A proline, the first of a pair flanked by cysteines, lay at the heart of an arginine-rich site on the target, a MOSC domain-containing protein from Alphaproteobacteria.

Target sequence: MEVTGLAAMMRRHARPGRVAWIGLRPVRRRPVEAIGVADLDEDGLRGDHARVGKRALTLVQAEHLPVIAALLGRDTVRPEDLRRNVLVSGINLAGFRKGDLRIGGAVVHVEGPCPPCSRMEETFGPGGYSAVRGHGGWYASVVRPGRIAVGDGVGSADG

Starting 88-residue minibinder: NALVEEIEEAIEIYMFELAKEYRNGEIDVDEVKEKMKAFVDEKIVEMKEILKENDPEAYLFINEYVEDVKGHAEMALSQFEYRYVDDN

Modelled complex:
Amino acid sequence: MEVTGLAAMMRRHARPGRVAWIGLRPVRRRPVEAIGVADLDEDGLRGDHARVGKRALTLVQAEHLPVIAALLGRDTVRPEDLRRNVLVSGINLAGFRKGDLRIGGAVVHVEGPCPPCSRMEETFGPGGYSAVRGHGGWYASVVRPGRIAVGDGVGSADG
Amino acid sequence: NALVEEIEEAIEIYMFELAKEYRNGEIDVDEVKEKMKAFVDEKIVEMKEILKENDPEAYLFINEYVEDVKGHAEMALSQFEYRYVDDN
């Protein structure tokens, strides 16, 4: 009998996942730079100054940018201001917590939520930390290195 | 798990307090790390006791929750170091 009824529902996504944006910081104390293609190794994106061991990649739900903007009373929020690496659209990243996620040519393991950066009120003004909390992204470790590009598919590592 | 979320919030609050002490010259980077580690270790002990006694089904996932709490603190510390420690 189908024991996987709930499991099947949890794995079905209404829309395909996509890499919407990639950013890295090549020089300390400089703004995050948007790029179209990056190589991901076990320590993070090549060229990223902020590479940090086993928490090598940070992800943000693209659909959370309008949420943060709404909570701030603004029209938009830039992905550069969240200080994360990859913006993912289409699929719900929270559903991959403690699971493997294929991002283009790479596979990562989604470990947990990032606390908002302490700079959020500096970036967005009063209420910036609160607006980002719960929407500030996920940190991940690298399972399989590979190339990722804006427009690449994002989804379950098994299919 | 609501208890893990409460601990994560406590970590965020404590990191803010430690960063303030650091900026004021009251403690150095090593002391920030030591204090956060001690705080996290204490919260993990408390979490284990609460869940073992009050929610044995949640306790089946205790190792995952311990890693969640530790990871949250490590990310908070990483963000602190990036913002303040590299600005000499």
């Amino acid at each position: 009998m189908e024991v996987t009824g709930l499991a099947a529902m949890m794995r079905r996504h209404a829309r395909p996942g996509r890499v919407a944006w990639i950013g890295l910081r090549p020089v300390r104390r400089r703004p995050v730079e948007a790029i179209g293609v990056a190589d991901l190794d076990e320590d993070g994106l090549r060229g990223d100054h902020a590479r940090v061991g086993k928490r090598a990649l940070t992800l943000v739900q693209a659909e959370h940018l309008p949420v943060i903007a709404a909570l701030l009373g603004r029209d938009t929020v830039r992905p550069e201001d969240l200080r994360r690496n990859v913006l993912v659209s289409g699929i719900n990243l929270a559903g991959f917590r403690k699971g493997d996620l294929r991002i283009g040519g790479a596979v990562v393991h989604v470990e947990g939520p990032c606390p908002p950066c302490s700079r959020m009120e500096e970036t967005f003004g009063p209420g910036g930390y609160s607006a980002v909390r719960g929407h500030g992204g996920w940190y991940a470790s690298v399972v399989r290195p590979g190339r990722i590009a804006v427009g690449d598919g994002v989804g379950s590592a098994d299919g | 798990n609501a208890l893990v979320e409460e601990i994560e919030e406590a970590i965020e609050i404590y990191m803010f307090e430690l960063a303030k002490e650091y900026r004021n010259g009251e403690i150095d980077v090593d002391e920030v790390k030591e204090k956060m580690k001690a705080f996290v270790d204490e919260k993990i002990v408390e979490m284990k006791e609460i869940l073992k006694e009050n929610d044995p089904e949640a306790y089946l996932f205790i190792n995952e929750y311990v890693e969640d709490v530790k990871g949250h603190a490590e990310m908070a510390l990483s963000q602190f170091e990036y913002r303040y420690v590299d600005d000499n």

The binder met this proline, target Pro115, with its first and third helices. All structures and binding effects described here were model predictions, and experiments might show otherwise. Each candidate was compared with the baseline, the best design up to that point.

## Candidate 1

The binder received valine in place of Glu9, which lay against target Arg133, and glutamate in place of Arg83, which bonded to target Ser118 and Glu122 but sat near like-charged Arg119. The predicted effect on binding was strongly favorable, and both substitutions were kept.

Val9 only grazed target Arg133, while Glu83 formed salt bridges with target Arg25 and Arg83. The charge reversal probably suited this basic patch, although the substitutions were not tested separately.

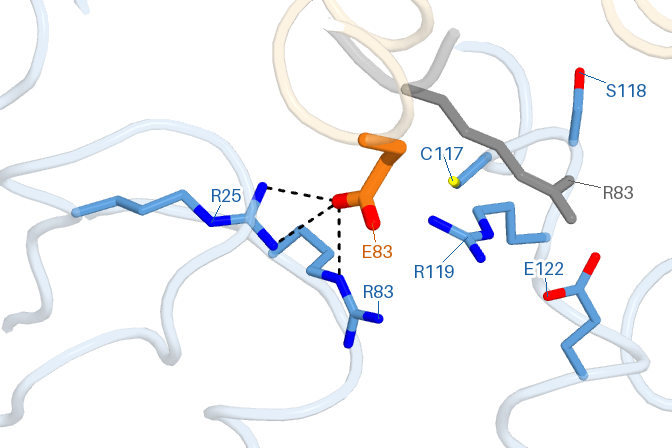
Glutamate (orange) in place of binder Arg83 (gray), with target Arg25, Arg83, Arg119 and Glu122 in blue. The close-ups each come from a single predicted structure, whose polar contacts are dashed; the text goes by what most predictions agree on, which may be fewer bonds.

## Candidate 2

This candidate had phenylalanine in place of Glu12, a first-helix residue that touched target Pro115, hydrogen-bonded to Tyr129 and paired with Arg133. The computed verdict was a severely impaired binder.

The complex could not be modelled reliably, so the loss of glutamate's polar bonds was only a plausible cause.

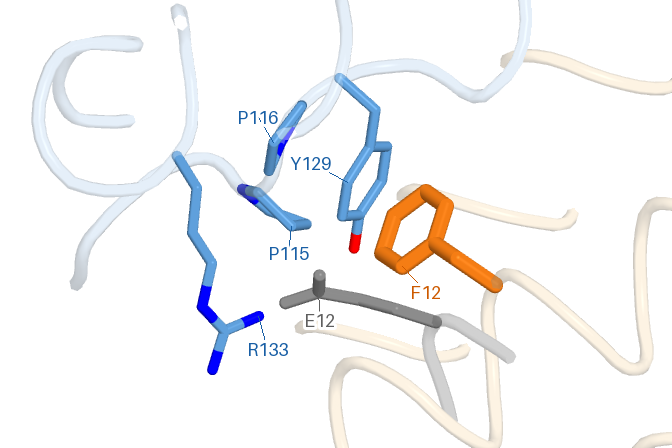
Phenylalanine in place of Glu12, with target Pro115, Tyr129 and Arg133.

## Candidate 3

Tryptophan in place of Val85 altered a loop position that brushed target Arg28 and Arg29. The candidate roughly matched the baseline in predicted binding and was not retained.

Trp85 rested on target Arg28 and bonded to it through its backbone, but binder Glu81 and Tyr82 lost contacts with that arginine, suggesting an even trade.

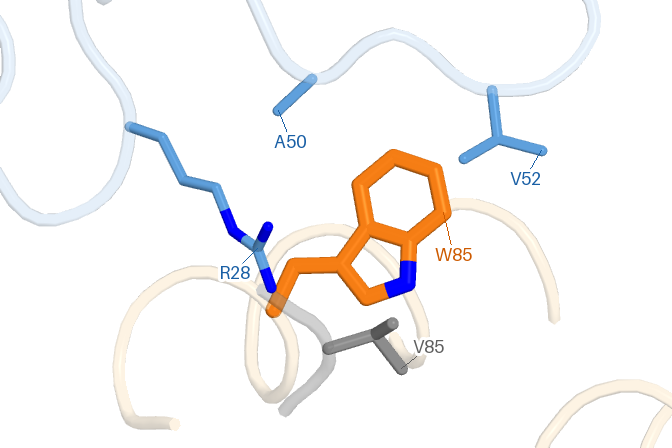
Tryptophan in place of Val85, with target Arg28, Ala50 and Val52.

## Candidate 4

Aspartate was tried in place of Glu67, which formed a salt bridge from the third helix to target Lys54. Modelled binding held steady, and the baseline stood.

The shorter acid scarcely reached the lysine, implying that the bridge contributed little.

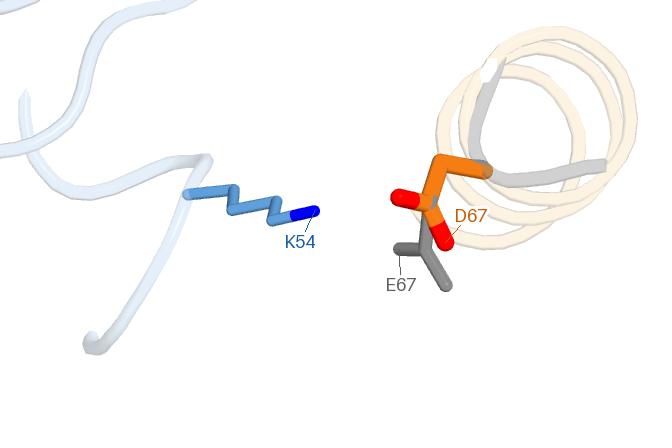
Aspartate in place of Glu67, with target Lys54.

## Candidate 5

Aspartate in place of Glu64 shortened a third-helix side chain that leaned on target Lys98. The predicted effect was neutral, and glutamate stayed.

Asp64 made no lasting contact with the target, so this position appeared peripheral.

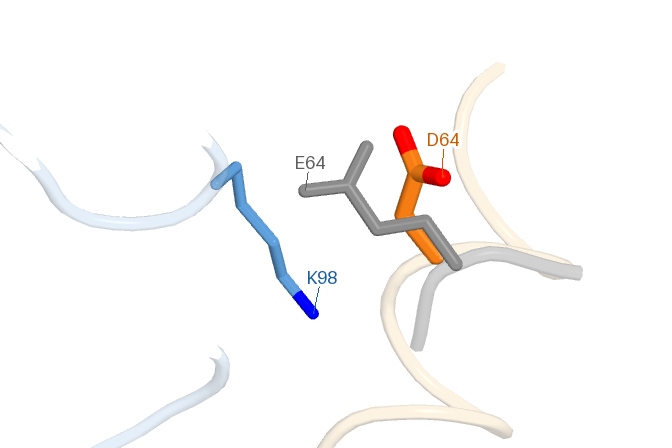
Aspartate in place of Glu64, with target Lys98.

## Candidate 6

This candidate carried isoleucine in place of Glu83, the partner of target Arg25 and Arg83. The modelled verdict was a much weaker binder.

Ile83 still touched target Cys117 and Arg119 but could form no salt bridges, supporting the inference that negative charge mattered here.

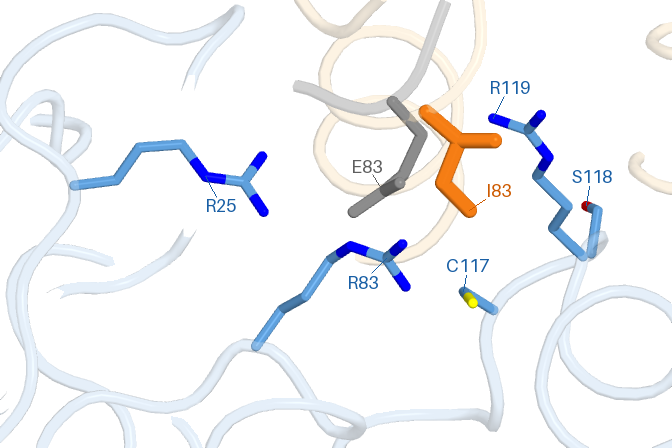
Isoleucine in place of Glu83, with target Arg25, Arg83, Cys117 and Arg119.

## Candidate 7

Phenylalanine was introduced in place of Met75, a third-helix residue nestled among target Arg55, Thr58, Cys114, Pro115 and Tyr139. The candidate outperformed the baseline in predicted binding and replaced it.

Phe75 kept those neighbors and also reached target Arg84. The rigid ring probably filled the pocket more completely.

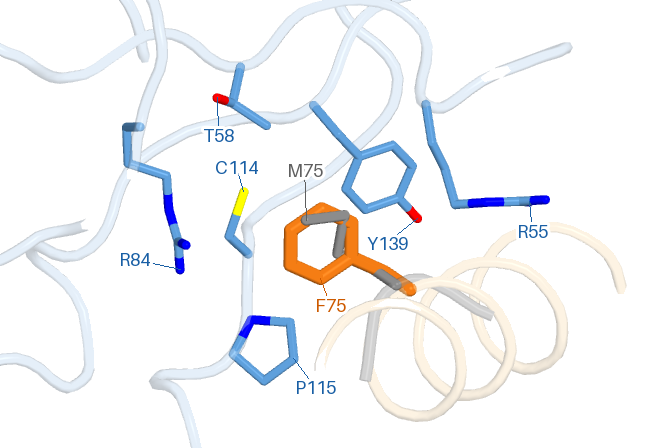
Phenylalanine in place of Met75, with target Arg55, Arg84, Pro115 and Tyr139.

## Candidate 8

Tryptophan was tried in place of Phe75, within the same pocket. Computed binding dropped sharply.

Trp75 lost touch with target Arg84, and binder Gln79 lost its hydrogen bonds to target Arg84, Pro115 and Pro116. The larger ring may have pushed this neighboring network apart.

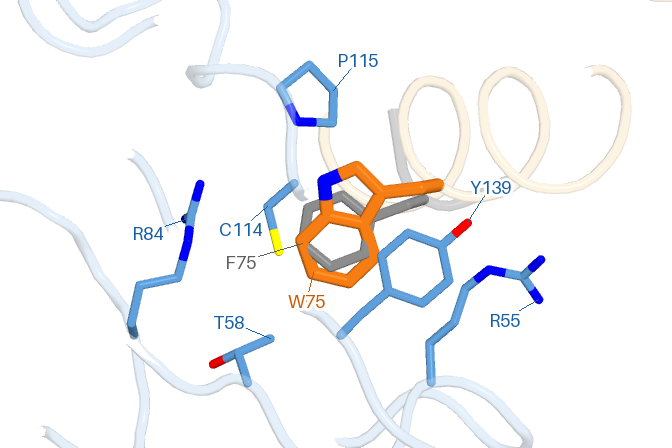
Tryptophan in place of Phe75, with target Arg55, Arg84, Pro115 and Tyr139.

## Candidate 9

The first helix received asparagine in place of both Phe16, which skimmed target Ser118, and Arg23, which paired with target Glu122 near Arg119. The predicted effect was strongly unfavorable.

Both asparagines made only marginal contact, the salt bridge disappeared, and binder Gln79 lost bonds to target Arg84 and Pro115. Neither substitution could be blamed individually.

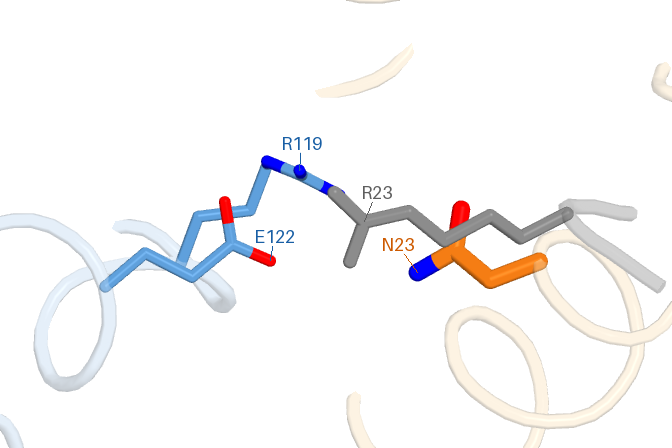
Asparagine in place of Arg23, with target Arg119 and Glu122.

## Candidate 10

This candidate had tryptophan in place of Tyr82, which hydrogen-bonded to the target backbone at Arg25, Val27 and Arg28. The computed verdict was an equivalent binder, and tyrosine was retained.

Trp82 lacked those bonds but lay against target Val27, Arg28 and His49, where its broader surface perhaps compensated.

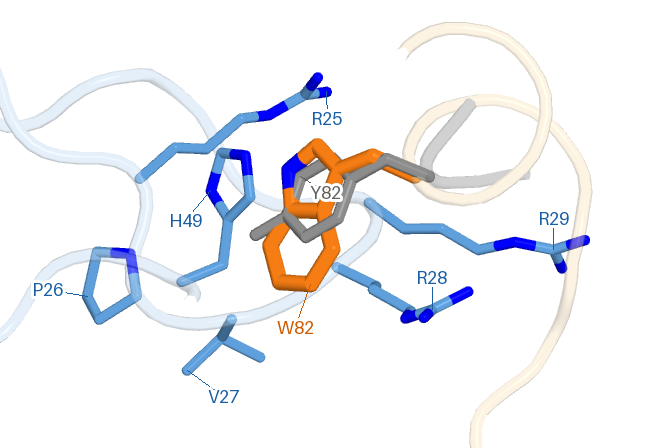
Tryptophan in place of Tyr82, with target Arg25, Val27, Arg28 and His49.

## Candidate 11

Methionine in place of Gly71 added a side chain where the third helix's backbone hydrogen-bonded to target Tyr139. The candidate fell far short of the baseline in predicted binding.

Met71 touched target Glu111 and Tyr139, but the hydrogen bond vanished and binder Phe75 parted from target Arg84. The added bulk probably prevented close approach.

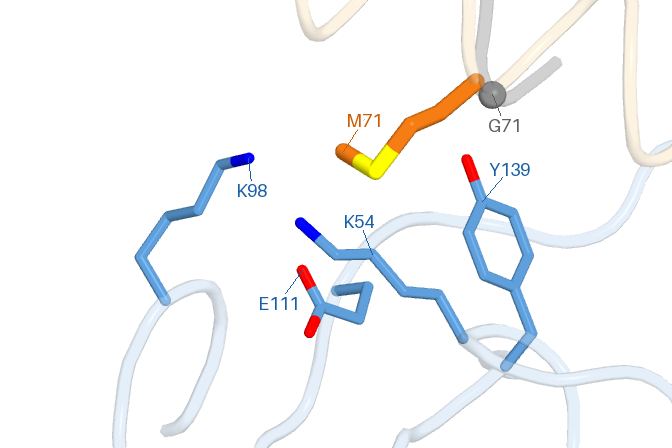
Methionine in place of Gly71, with target Glu111 and Tyr139.

## Candidate 12

Tyrosine was tried in place of Glu8, a first-helix residue without a consistent target partner. Modelled binding rose, and this candidate became the baseline.

Tyr8 hydrogen-bonded to target Arg97, and binder Glu12 settled against target Tyr129. The gain likely came from extending the interface at its edge.

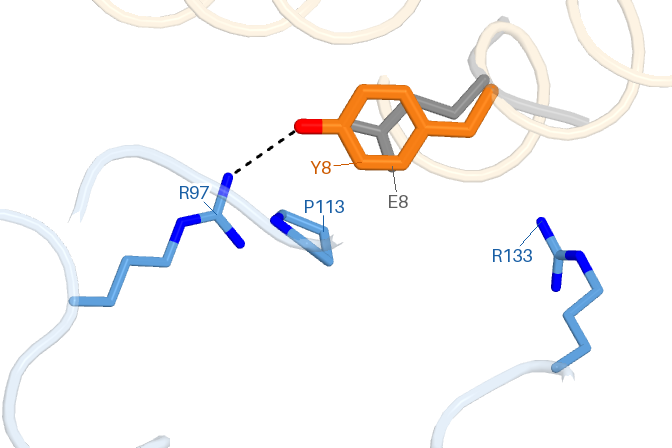
Tyrosine in place of Glu8, with target Arg97, Pro113 and Arg133.

## Candidate 13

This candidate combined lysine in place of Arg23, the partner of target Glu122, with glutamine in place of Tyr82, which lined the target loop from Arg25 to Arg28. The predicted effect was neutral, and neither was kept.

Lys23 hardly reached target Glu122, while the Gln82 backbone bonded to target Arg25 and Arg29. Both original side chains seemed replaceable, though opposing effects could have cancelled.

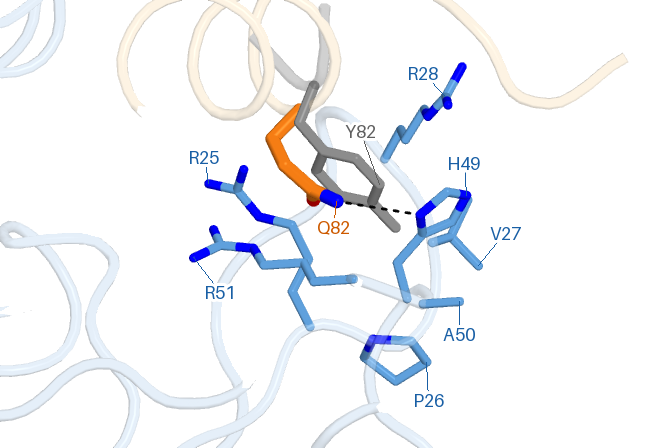
Glutamine in place of Tyr82, with target Arg25 through Arg28 and His49.

## Candidate 14

Phenylalanine in place of Gly71 again altered the residue whose backbone bonded to target Tyr139. The modelled verdict was a greatly impaired binder.

Phe71 contacted target Val52, Arg55 and Tyr139, but the backbone bond was lost, as were the bonds from binder Tyr8 and Asp68 to target Arg97. Like methionine, the ring apparently lacked room and shifted the binder.

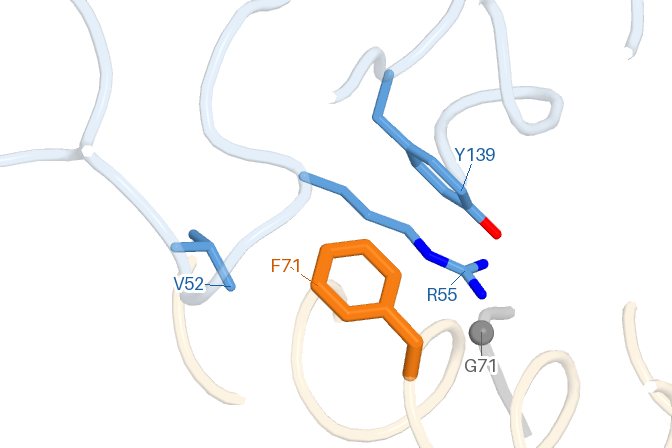
Phenylalanine in place of Gly71, with target Val52, Arg55 and Tyr139.

## Candidate 15

The binder carried methionine in place of Gln79, which hydrogen-bonded to target Arg84 and the backbone of Pro115 and Pro116. It underperformed the baseline in predicted binding by a wide margin.

Met79 retained only the contact with target Cys117. Although similar in size, its thioether presumably could not stand in for an amide that both donates and accepts hydrogen bonds.

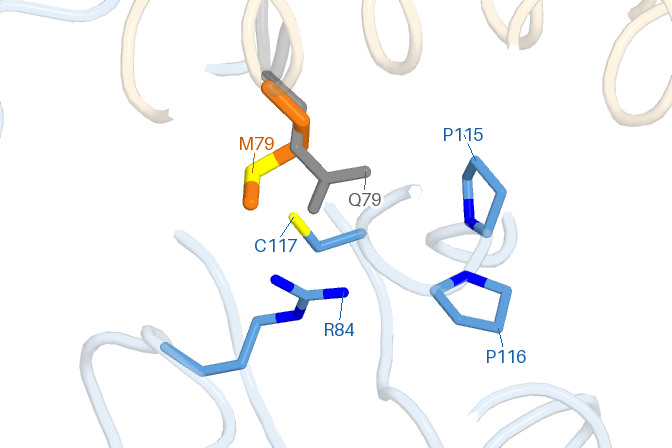
Methionine in place of Gln79, with target Arg84, Pro115, Pro116 and Cys117.

## Candidate 16

Aspartate was tried in place of Val85, which lightly touched target Arg28 and Arg29. Computed binding dropped.

Asp85 met target Arg28 without forming a salt bridge, and binder Asp87 lost its packing there. Another acid beside binder Asp86 and Asp87 may have unsettled the loop.

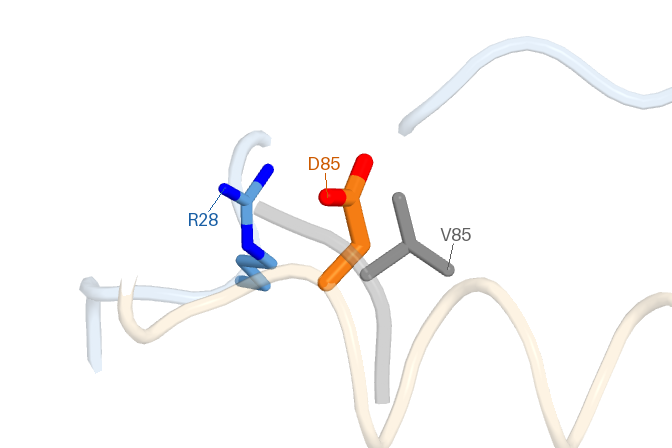
Aspartate in place of Val85, with target Arg28.

## Final design and target preferences

Candidate 12 was the best overall, with predicted binding far above the start. It carried tyrosine in place of Glu8, valine in place of Glu9, phenylalanine in place of Met75 and glutamate in place of Arg83, and its interface was modelled with confidence.

Final sequence: NALVEEIYVAIEIYMFELAKEYRNGEIDVDEVKEKMKAFVDEKIVEMKEILKENDPEAYLFINEYVEDVKGHAEFALSQFEYEYVDDN

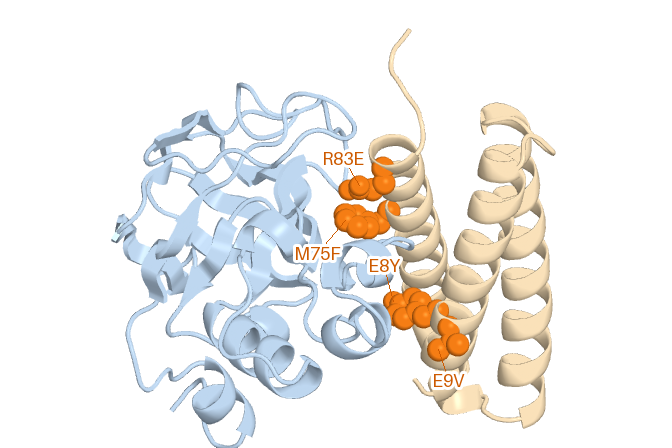
The final complex, with the target pale blue, the binder pale orange and side chains differing from the start as orange spheres.

The predictions favored a closely seated third helix, with glycine at binder position 71 against target Tyr139, a phenyl ring at 75 in the pocket beside Pro115, an amide at 79 bonded to the proline pair's backbone, and an acid at 83 facing target Arg25 and Arg83. On the first helix, they favored glutamate at 12 toward target Tyr129 and Arg133, and tyrosine at 8 toward target Arg97.

Binder positions 64, 67 and 82 tolerated the substitutions tried. The predictions argued against bulk at 71, tryptophan at 75, nonpolar replacements at 12, 79 or 83, asparagines at 16 and 23 together, and aspartate at 85 despite the nearby target arginines.